Engineer: How does an antibody grip a surface that mixes lysines, acidic side chains and hydrophobic patches? The target is an ACT domain-containing protein from Clostridia.

Target sequence: MDINLYANLNQGIDSFLRVATTLRRKEITIKSISMITDNYKNTGMRLTIDEEETSVQEVINYMNKLYDVRDIEAQ

Starting antibody Fv: VH: QVQLVQSGAEVKKPGASVKVSCKAFGYTFTRHFLHWVRQAPGQGLEWVGWIDPSDGDTNYAQKFQGRVTMTRDTSISTAYMELSRLRSDDTAVYYCARDGSSKDKQIIWGQGTMVTVSS VL: DIQMTQSPSSVSASVGDRVTIACRASESVSSFLNWYQQRPGKAPQLLIYAASNLASGVPSRFSGSGSGTDFTLTINSLQPEDFATYYCQQFYSGPSTFGGGTKLEIK

A model of the two together, with the target as the first chain:
Amino acid sequence: MDINLYANLNQGIDSFLRVATTLRRKEITIKSISMITDNYKNTGMRLTIDEEETSVQEVINYMNKLYDVRDIEAQ
Amino acid sequence: QVQLVQSGAEVKKPGASVKVSCKAFGYTFTRHFLHWVRQAPGQGLEWVGWIDPSDGDTNYAQKFQGRVTMTRDTSISTAYMELSRLRSDDTAVYYCARDGSSKDKQIIWGQGTMVTVSS
Amino acid sequence: DIQMTQSPSSVSASVGDRVTIACRASESVSSFLNWYQQRPGKAPQLLIYAASNLASGVPSRFSGSGSGTDFTLTINSLQPEDFATYYCQQFYSGPSTFGGGTKLEIK
């Protein structure tokens, strides 16, 4: 089953790369990851994982370690 | 088989420190967070904190901030929780627990370590 | 820290009954909430992960629902082995927190 996560990024592309690098270093299986910047320069990230391959709890734990990632939400 | 084996029961006096160990078997120790959860006799579960064994990073419940230290030794796949300046209301069973995994879709709990703080 | 409030603190029920246990978070935890069953003298066991997903080996009479701040564990057609204490836990925020527990007793 696919789980879609969204989070706000406080440092734009730097936060996005930090998340992506962290997940890769932890060997987390990601189906897709994207960065979205709105017209007000607010930056968000969307992440799709297969819960059969990756624990949502582990992903949440790693994202919460990052000071510049906020407002994580499942959709 | 995935397993967490904890050190034995401890009896301590108020003001002392206790260090509980949790040895992991059957999985890659650095791949999953370990949580520490305690339960006073007849009471509910209380989260103490987590450690990321890959880099030693920790996060503690506010109640324990300044009194708890979580560490690990990756060479022997063992995590530790040390609680200092013990008082009688720290008497509890202390559990370590590994986060859920896609492979086994389970949270793995240690057997618990009774820590008794008495005069 | 996010406060988790369970209700009721205890409930008496008979085999075959349907029981509903509530858990409320002081702020949104999205869907990042687990339910545990604990029998006396044993470590807790995961029942439901991420609000509504049954853990491996858990009977289908257990179900979870909710998101945001309000969550429910439902047990349909209680069995003798279901008499235990149940806890919710949020894993959304760094300091994870548990509810106070709900003791399910035989009537």

Analyst: It has to repay the cost of stripping water from those charges while fitting the surface between them. Every structure and binding outcome here is computed, not measured. Numbering runs sequentially along each chain.

Engineer: Light Tyr92 hydrogen-bonds to target Asn64 and Ile72. What's the verdict on isoleucine in its place?

Analyst: No real change in predicted binding. Isoleucine keeps the backbone bond to Asn64 and rests against Ile72, so tyrosine's bond to Ile72 seems dispensable. The starting design stays.

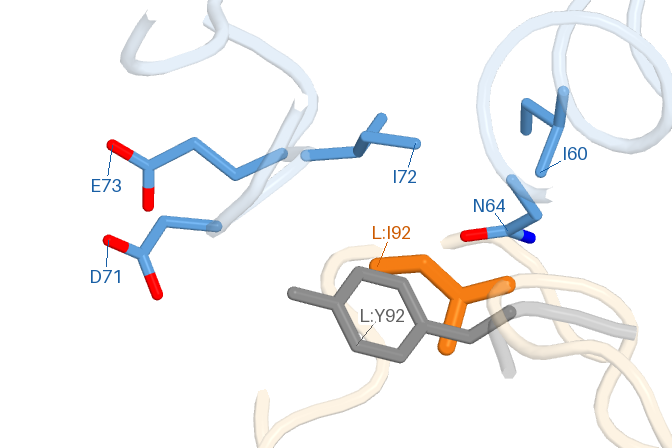
Isoleucine in place of light Tyr92 near target Asn64 and Ile72, with the old side chain gray, the new orange and the target blue. Dashes in these pictures mark polar contacts in a single prediction; the description keeps to bonds found in a majority of the models.

Engineer: Heavy Asp52 forms salt bridges with target Lys26 and Lys65, and heavy Asp57 with Lys65. Does asparagine in place of Asp52, with leucine in place of Asp57, enhance affinity?

Analyst: No, predicted affinity is greatly diminished, and no reliable pose emerges. Removing negative charge beside lysines is the likely cause.

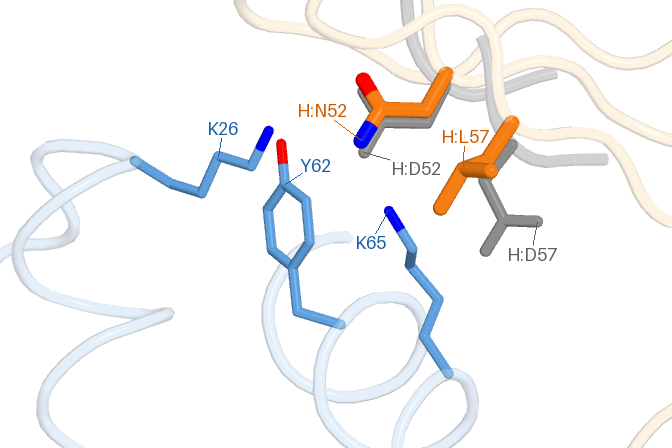
Heavy Asn52 and Leu57, overlaid on the earlier pose near target Lys26 and Lys65.

Engineer: Light Asn53 only grazes target Met1 and Glu51. Briefly: methionine in its place, and binding?

Analyst: No predicted effect, so it isn't kept. Methionine lies against Met1, a contact that apparently adds little.

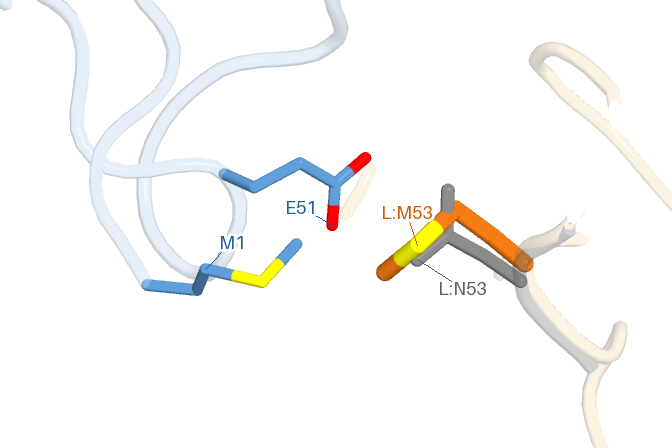
Methionine in place of light Asn53, near target Met1 and Glu51.

Engineer: Light Phe32 nestles among target Leu5, Ile60, Ile72, Glu73 and Ala74. Weaker or stronger with tyrosine in its place?

Analyst: Weaker, by prediction, with an uncertain pose. This largely hydrophobic patch may offer the added hydroxyl nothing to replace its water.

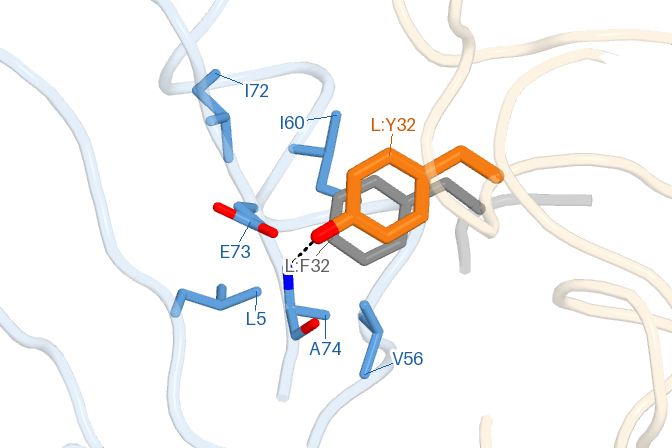
Tyrosine in place of light Phe32, near target Leu5, Ile60 and Ile72.

Engineer: Would lysine in place of heavy Asp52, the partner of target Lys26 and Lys65, damage the interface?

Analyst: Yes, binding is expected to suffer badly. There's no dependable pose, but a positive charge would plausibly repel both lysines.

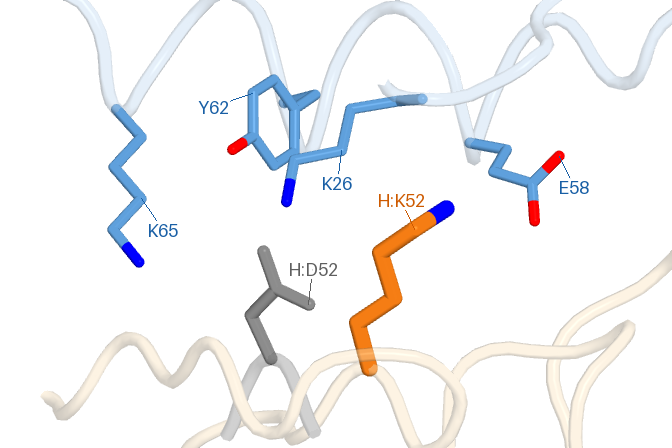
Lysine in place of heavy Asp52, near target Lys26 and Lys65.

Engineer: Heavy Phe33 touches target Asn61, Tyr62 and Lys65, while heavy Gly100's backbone bonds to target Ser55. Does asparagine in place of Phe33, with tyrosine in place of Gly100, undermine the design?

Analyst: No, predicted binding improves, making this the best design so far. Asn33 hydrogen-bonds to Tyr62, and heavy Trp50 settles against Asn61 and Tyr62, while Tyr100 only brushes the target. The smaller Asn33 may make room for Trp50, but neither change can take sole credit.

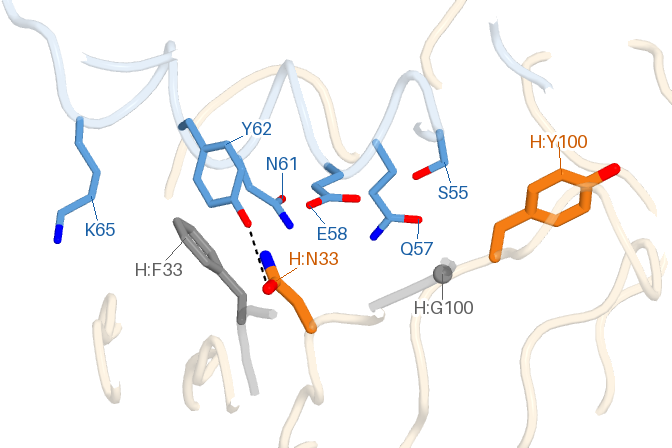
Heavy Asn33 and Tyr100, near target Ser55, Asn61 and Tyr62.

Engineer: With those carried forward, light Tyr92 still bonds to target Asn64 and Ile72. What's the verdict on arginine in its place?

Analyst: Favorable: stronger predicted binding, and this becomes the best design so far. Arginine keeps those bonds, lies against target Asp71 and bonds to its backbone. Its long, positive side chain probably suits the carbonyls of this acidic loop.

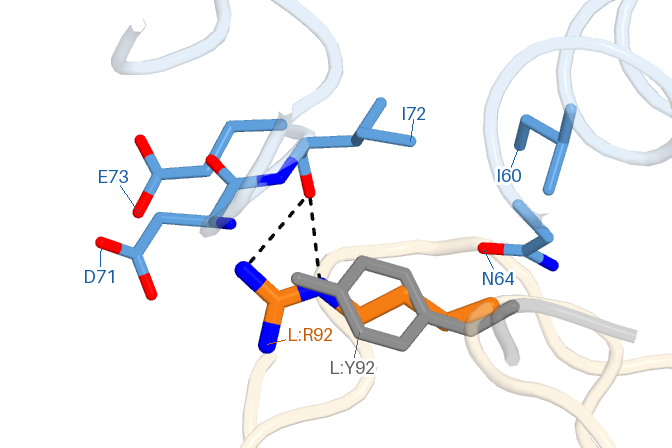
Arginine in place of light Tyr92, near target Asn64, Asp71 and Ile72.

Engineer: In that design, heavy Tyr100's backbone bonds to target Ser55. Does threonine in its place enhance affinity?

Analyst: No, modelled affinity is diminished. Threonine only skims target Ser55 and Gln57. Contacts appear elsewhere, so the reason is unclear.

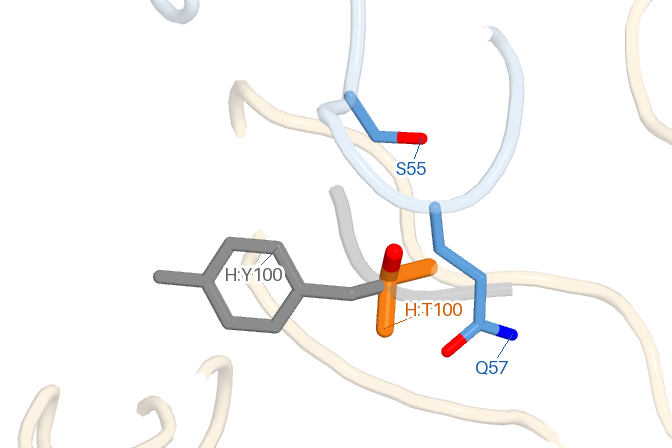
Threonine in place of heavy Tyr100, near target Ser55 and Gln57.

Engineer: Heavy Arg31 grazes target Glu53 and Glu58, and light Phe91 presses against target Val56, Gln57 and Ile60. Briefly: tyrosine in place of Arg31, proline in place of Phe91, and binding?

Analyst: Severely impaired in the prediction, with no trustworthy pose. Proline may bend the loop and sacrifice aromatic packing, though losing arginine's charge could also matter.

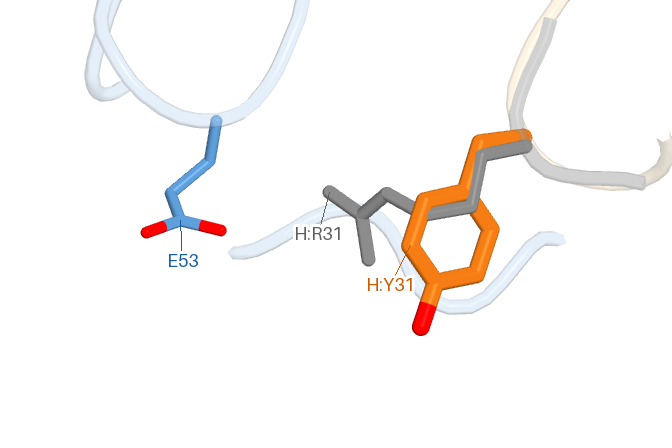
Tyrosine in place of heavy Arg31, overlaid on the earlier pose near target Glu53.

Engineer: Heavy Asp52 now engages target Lys26 and Tyr62, and light framework Tyr49 meets target Val56 and Gln57. Weaker or stronger with serine in place of Asp52 and arginine in place of Tyr49?

Analyst: Far weaker, as computed. Serine hardly reaches Lys26 or Tyr62, and arginine pairs with target Glu51 instead. That new salt bridge apparently can't cover the combined losses.

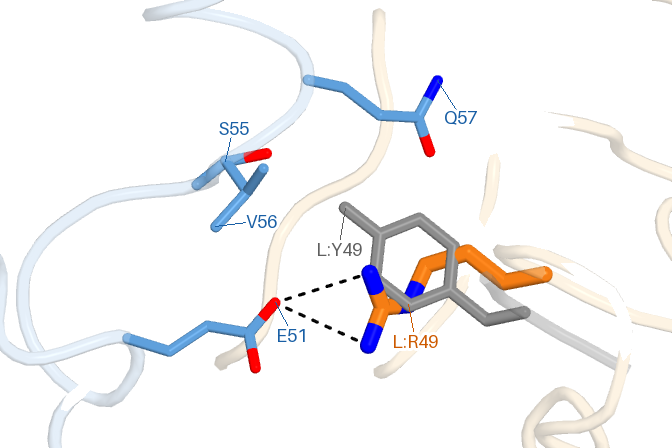
Arginine in place of light Tyr49, near target Glu51, Val56 and Gln57.

Engineer: Would methionine in place of heavy Tyr100, whose backbone bonds to target Ser55, damage the interface?

Analyst: Yes, predicted binding suffers. Methionine keeps that bond and touches target Ser55 and Gln57, but heavy Asp99 and light Tyr49 lose packing. Tyrosine's ring may help position its neighbors.

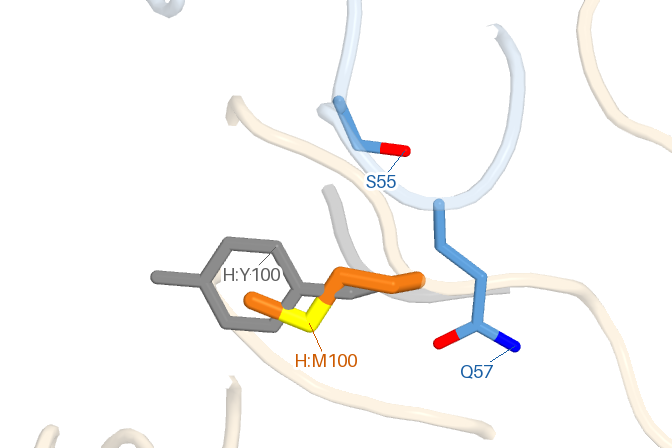
Methionine in place of heavy Tyr100, near target Ser55 and Gln57.

Engineer: Heavy Asp55 pairs with target Lys26. Does serine in its place undermine the best design so far?

Analyst: Yes, predicted binding falls sharply. Serine finds no lasting contact, and heavy Asp57 loses its bridge to target Lys65, suggesting that the aspartates work as a cluster.

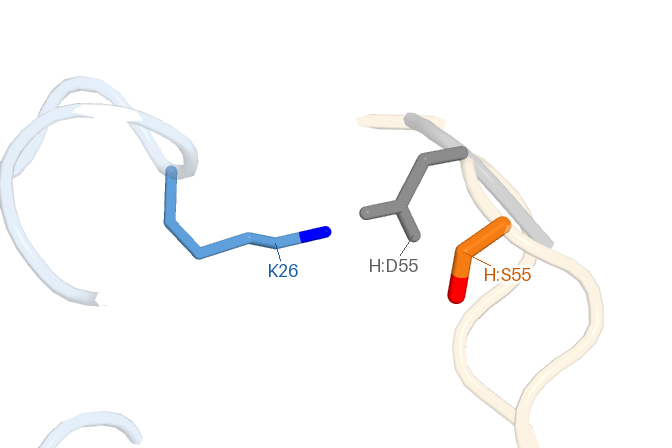
Serine in place of heavy Asp55, near target Lys26.

Engineer: Heavy Asn33 bonds to target Tyr62, and light Arg92 to target Asn64, Asp71 and Ile72. What's the verdict on phenylalanine in place of Asn33 with aspartate in place of Arg92?

Analyst: Unfavorable: much weaker predicted binding. Phenylalanine covers target Asn61, Tyr62 and Lys65, while heavy Trp50 loses the first two. Asp92 keeps only its backbone bond to Asn64, and Asp71 may repel it. Either change could contribute.

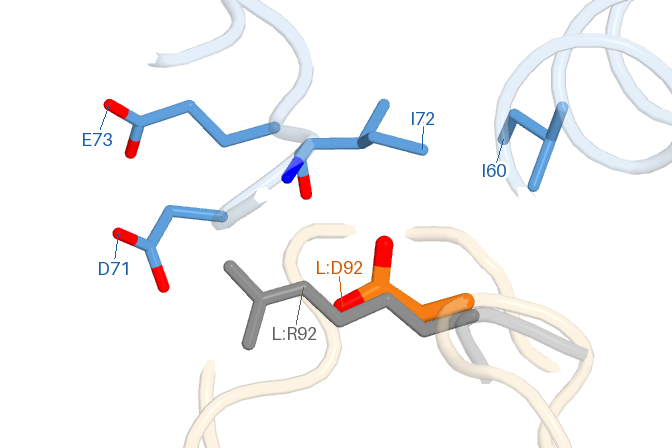
Aspartate in place of light Arg92, near target Asp71 and Ile72.

Engineer: Heavy Asp57 bridges target Lys26 and Lys65, and heavy Asn59 touches Lys65. Does the candidate with tryptophan in place of Asp57 and glutamate in place of Asn59 show enhanced affinity?

Analyst: No, computed affinity drops steeply. Tryptophan leans on Lys65, and glutamate finds no steady partner. It seems the negative charge must be precisely placed.

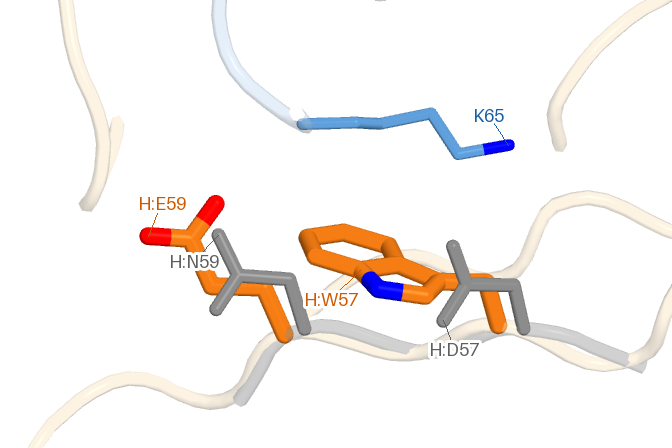
Heavy Trp57 and Glu59 near target Lys65, with the old binder laid onto the new pose.

Engineer: Light Ser30 meets target Glu73 and Ala74, and light Phe91 covers target Val56, Gln57 and Ile60. Briefly: glycine in place of Ser30, isoleucine in place of Phe91, and binding?

Analyst: Predicted to be badly impaired, with no settled pose. Glycine lacks serine's hydrogen-bonding hydroxyl, and branched isoleucine may not fill a flat ring's space.

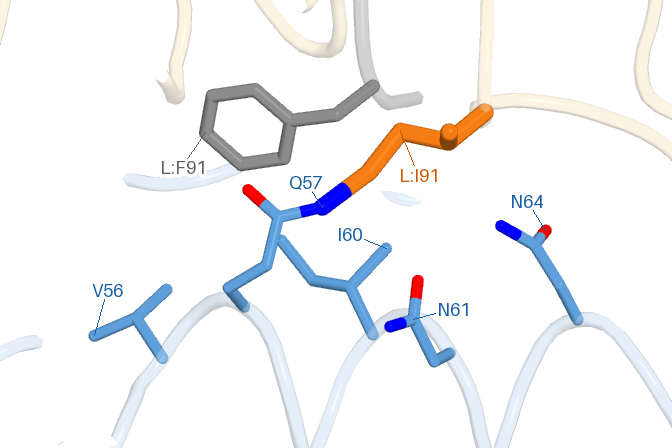
Isoleucine in place of light Phe91, near target Val56, Gln57 and Ile60.

Engineer: Heavy Ser102 bonds to target Glu51's backbone and touches Glu52, while light Asn34 grazes target Gln57. Weaker or stronger with threonine in place of Ser102 and arginine in place of Asn34?

Analyst: Much weaker, by prediction. Added bulk may crowd the interface, but without a reliable pose that's conjecture.

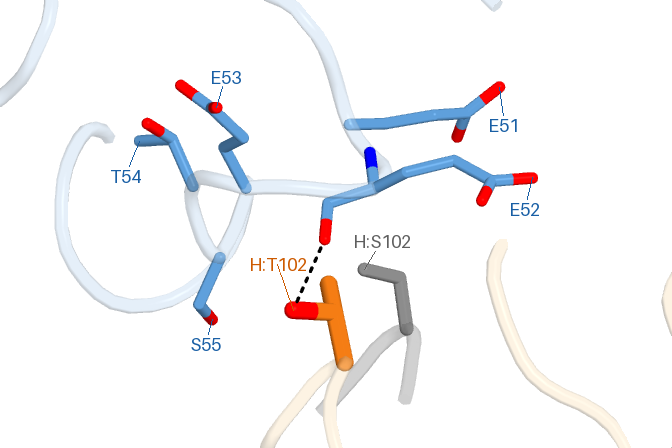
Threonine in place of heavy Ser102, near target Glu51 and Glu52.

Engineer: Would lysine in place of heavy Ser102, beside those glutamates, and serine in place of light Arg92, which holds target Asp71 and Ile72, damage the interface?

Analyst: No, binding is expected to hold, though the candidate isn't kept. Lysine only brushes target Met1, Glu51 and Glu52, and Ser92 retains just the backbone bond to target Asn64. The contacts don't explain the tie.

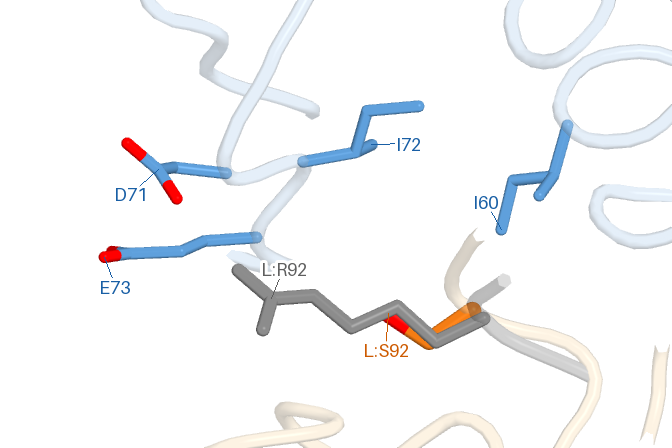
Serine in place of light Arg92, near target Asp71 and Ile72.

Engineer: Take asparagine in place of heavy Ser102, beside target Glu51 and Glu52, and glutamate in place of light Phe91, against target Val56, Gln57 and Ile60. Does that undermine the best design so far?

Analyst: Yes, predicted binding is far weaker, and the pose is unresolved. Burying a charge against valine and isoleucine is probably costly, though asparagine may contribute.

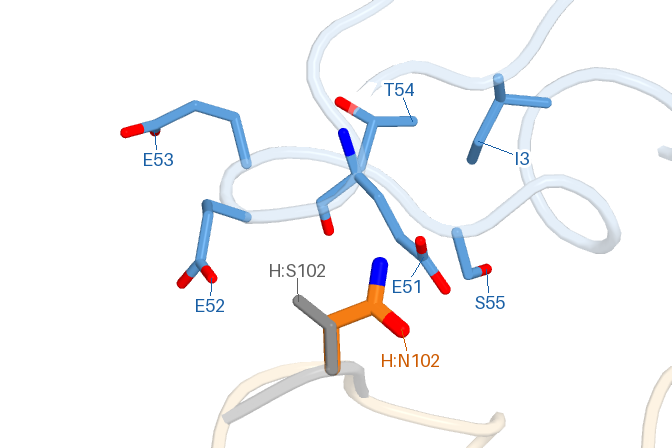
Asparagine in place of heavy Ser102, overlaid on the earlier pose near target Glu51 and Glu52.

Engineer: Which candidate is best overall?

Analyst: The one with asparagine in place of heavy Phe33, tyrosine in place of heavy Gly100 and arginine in place of light Tyr92. Its interface is confidently modelled, and its predicted binding far exceeds the starting design's.

Its sequence: VH: QVQLVQSGAEVKKPGASVKVSCKAFGYTFTRHNLHWVRQAPGQGLEWVGWIDPSDGDTNYAQKFQGRVTMTRDTSISTAYMELSRLRSDDTAVYYCARDYSSKDKQIIWGQGTMVTVSS VL: DIQMTQSPSSVSASVGDRVTIACRASESVSSFLNWYQQRPGKAPQLLIYAASNLASGVPSRFSGSGSGTDFTLTINSLQPEDFATYYCQQFRSGPSTFGGGTKLEIK

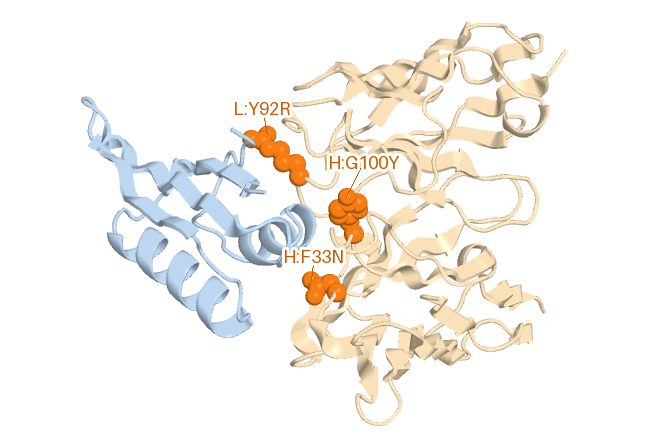
The final complex, with the target pale blue, the binder pale orange and the changed side chains as orange spheres.

Engineer: So what does this target want from a binder?

Analyst: The predictions favor aspartates at heavy 52, 55 and 57, facing target Lys26 and Lys65. They favor phenylalanines at light 32 and 91, over the hydrophobic patch around target Ile60. Arginine at light 92 suits the backbone of target Asp71 and Ile72, although serine keeps pace when paired with heavy Lys102. Heavy Asn33 and Trp50 supply hydrogen bonding and packing at target Tyr62, and tyrosine at heavy 100 outranks threonine and methionine.

They disfavor neutralizing or reversing the acidic cluster, or adding a hydroxyl at light 32. Every candidate replacing light Phe91 also fares far worse, though always alongside another change, so keeping that ring is the safer choice.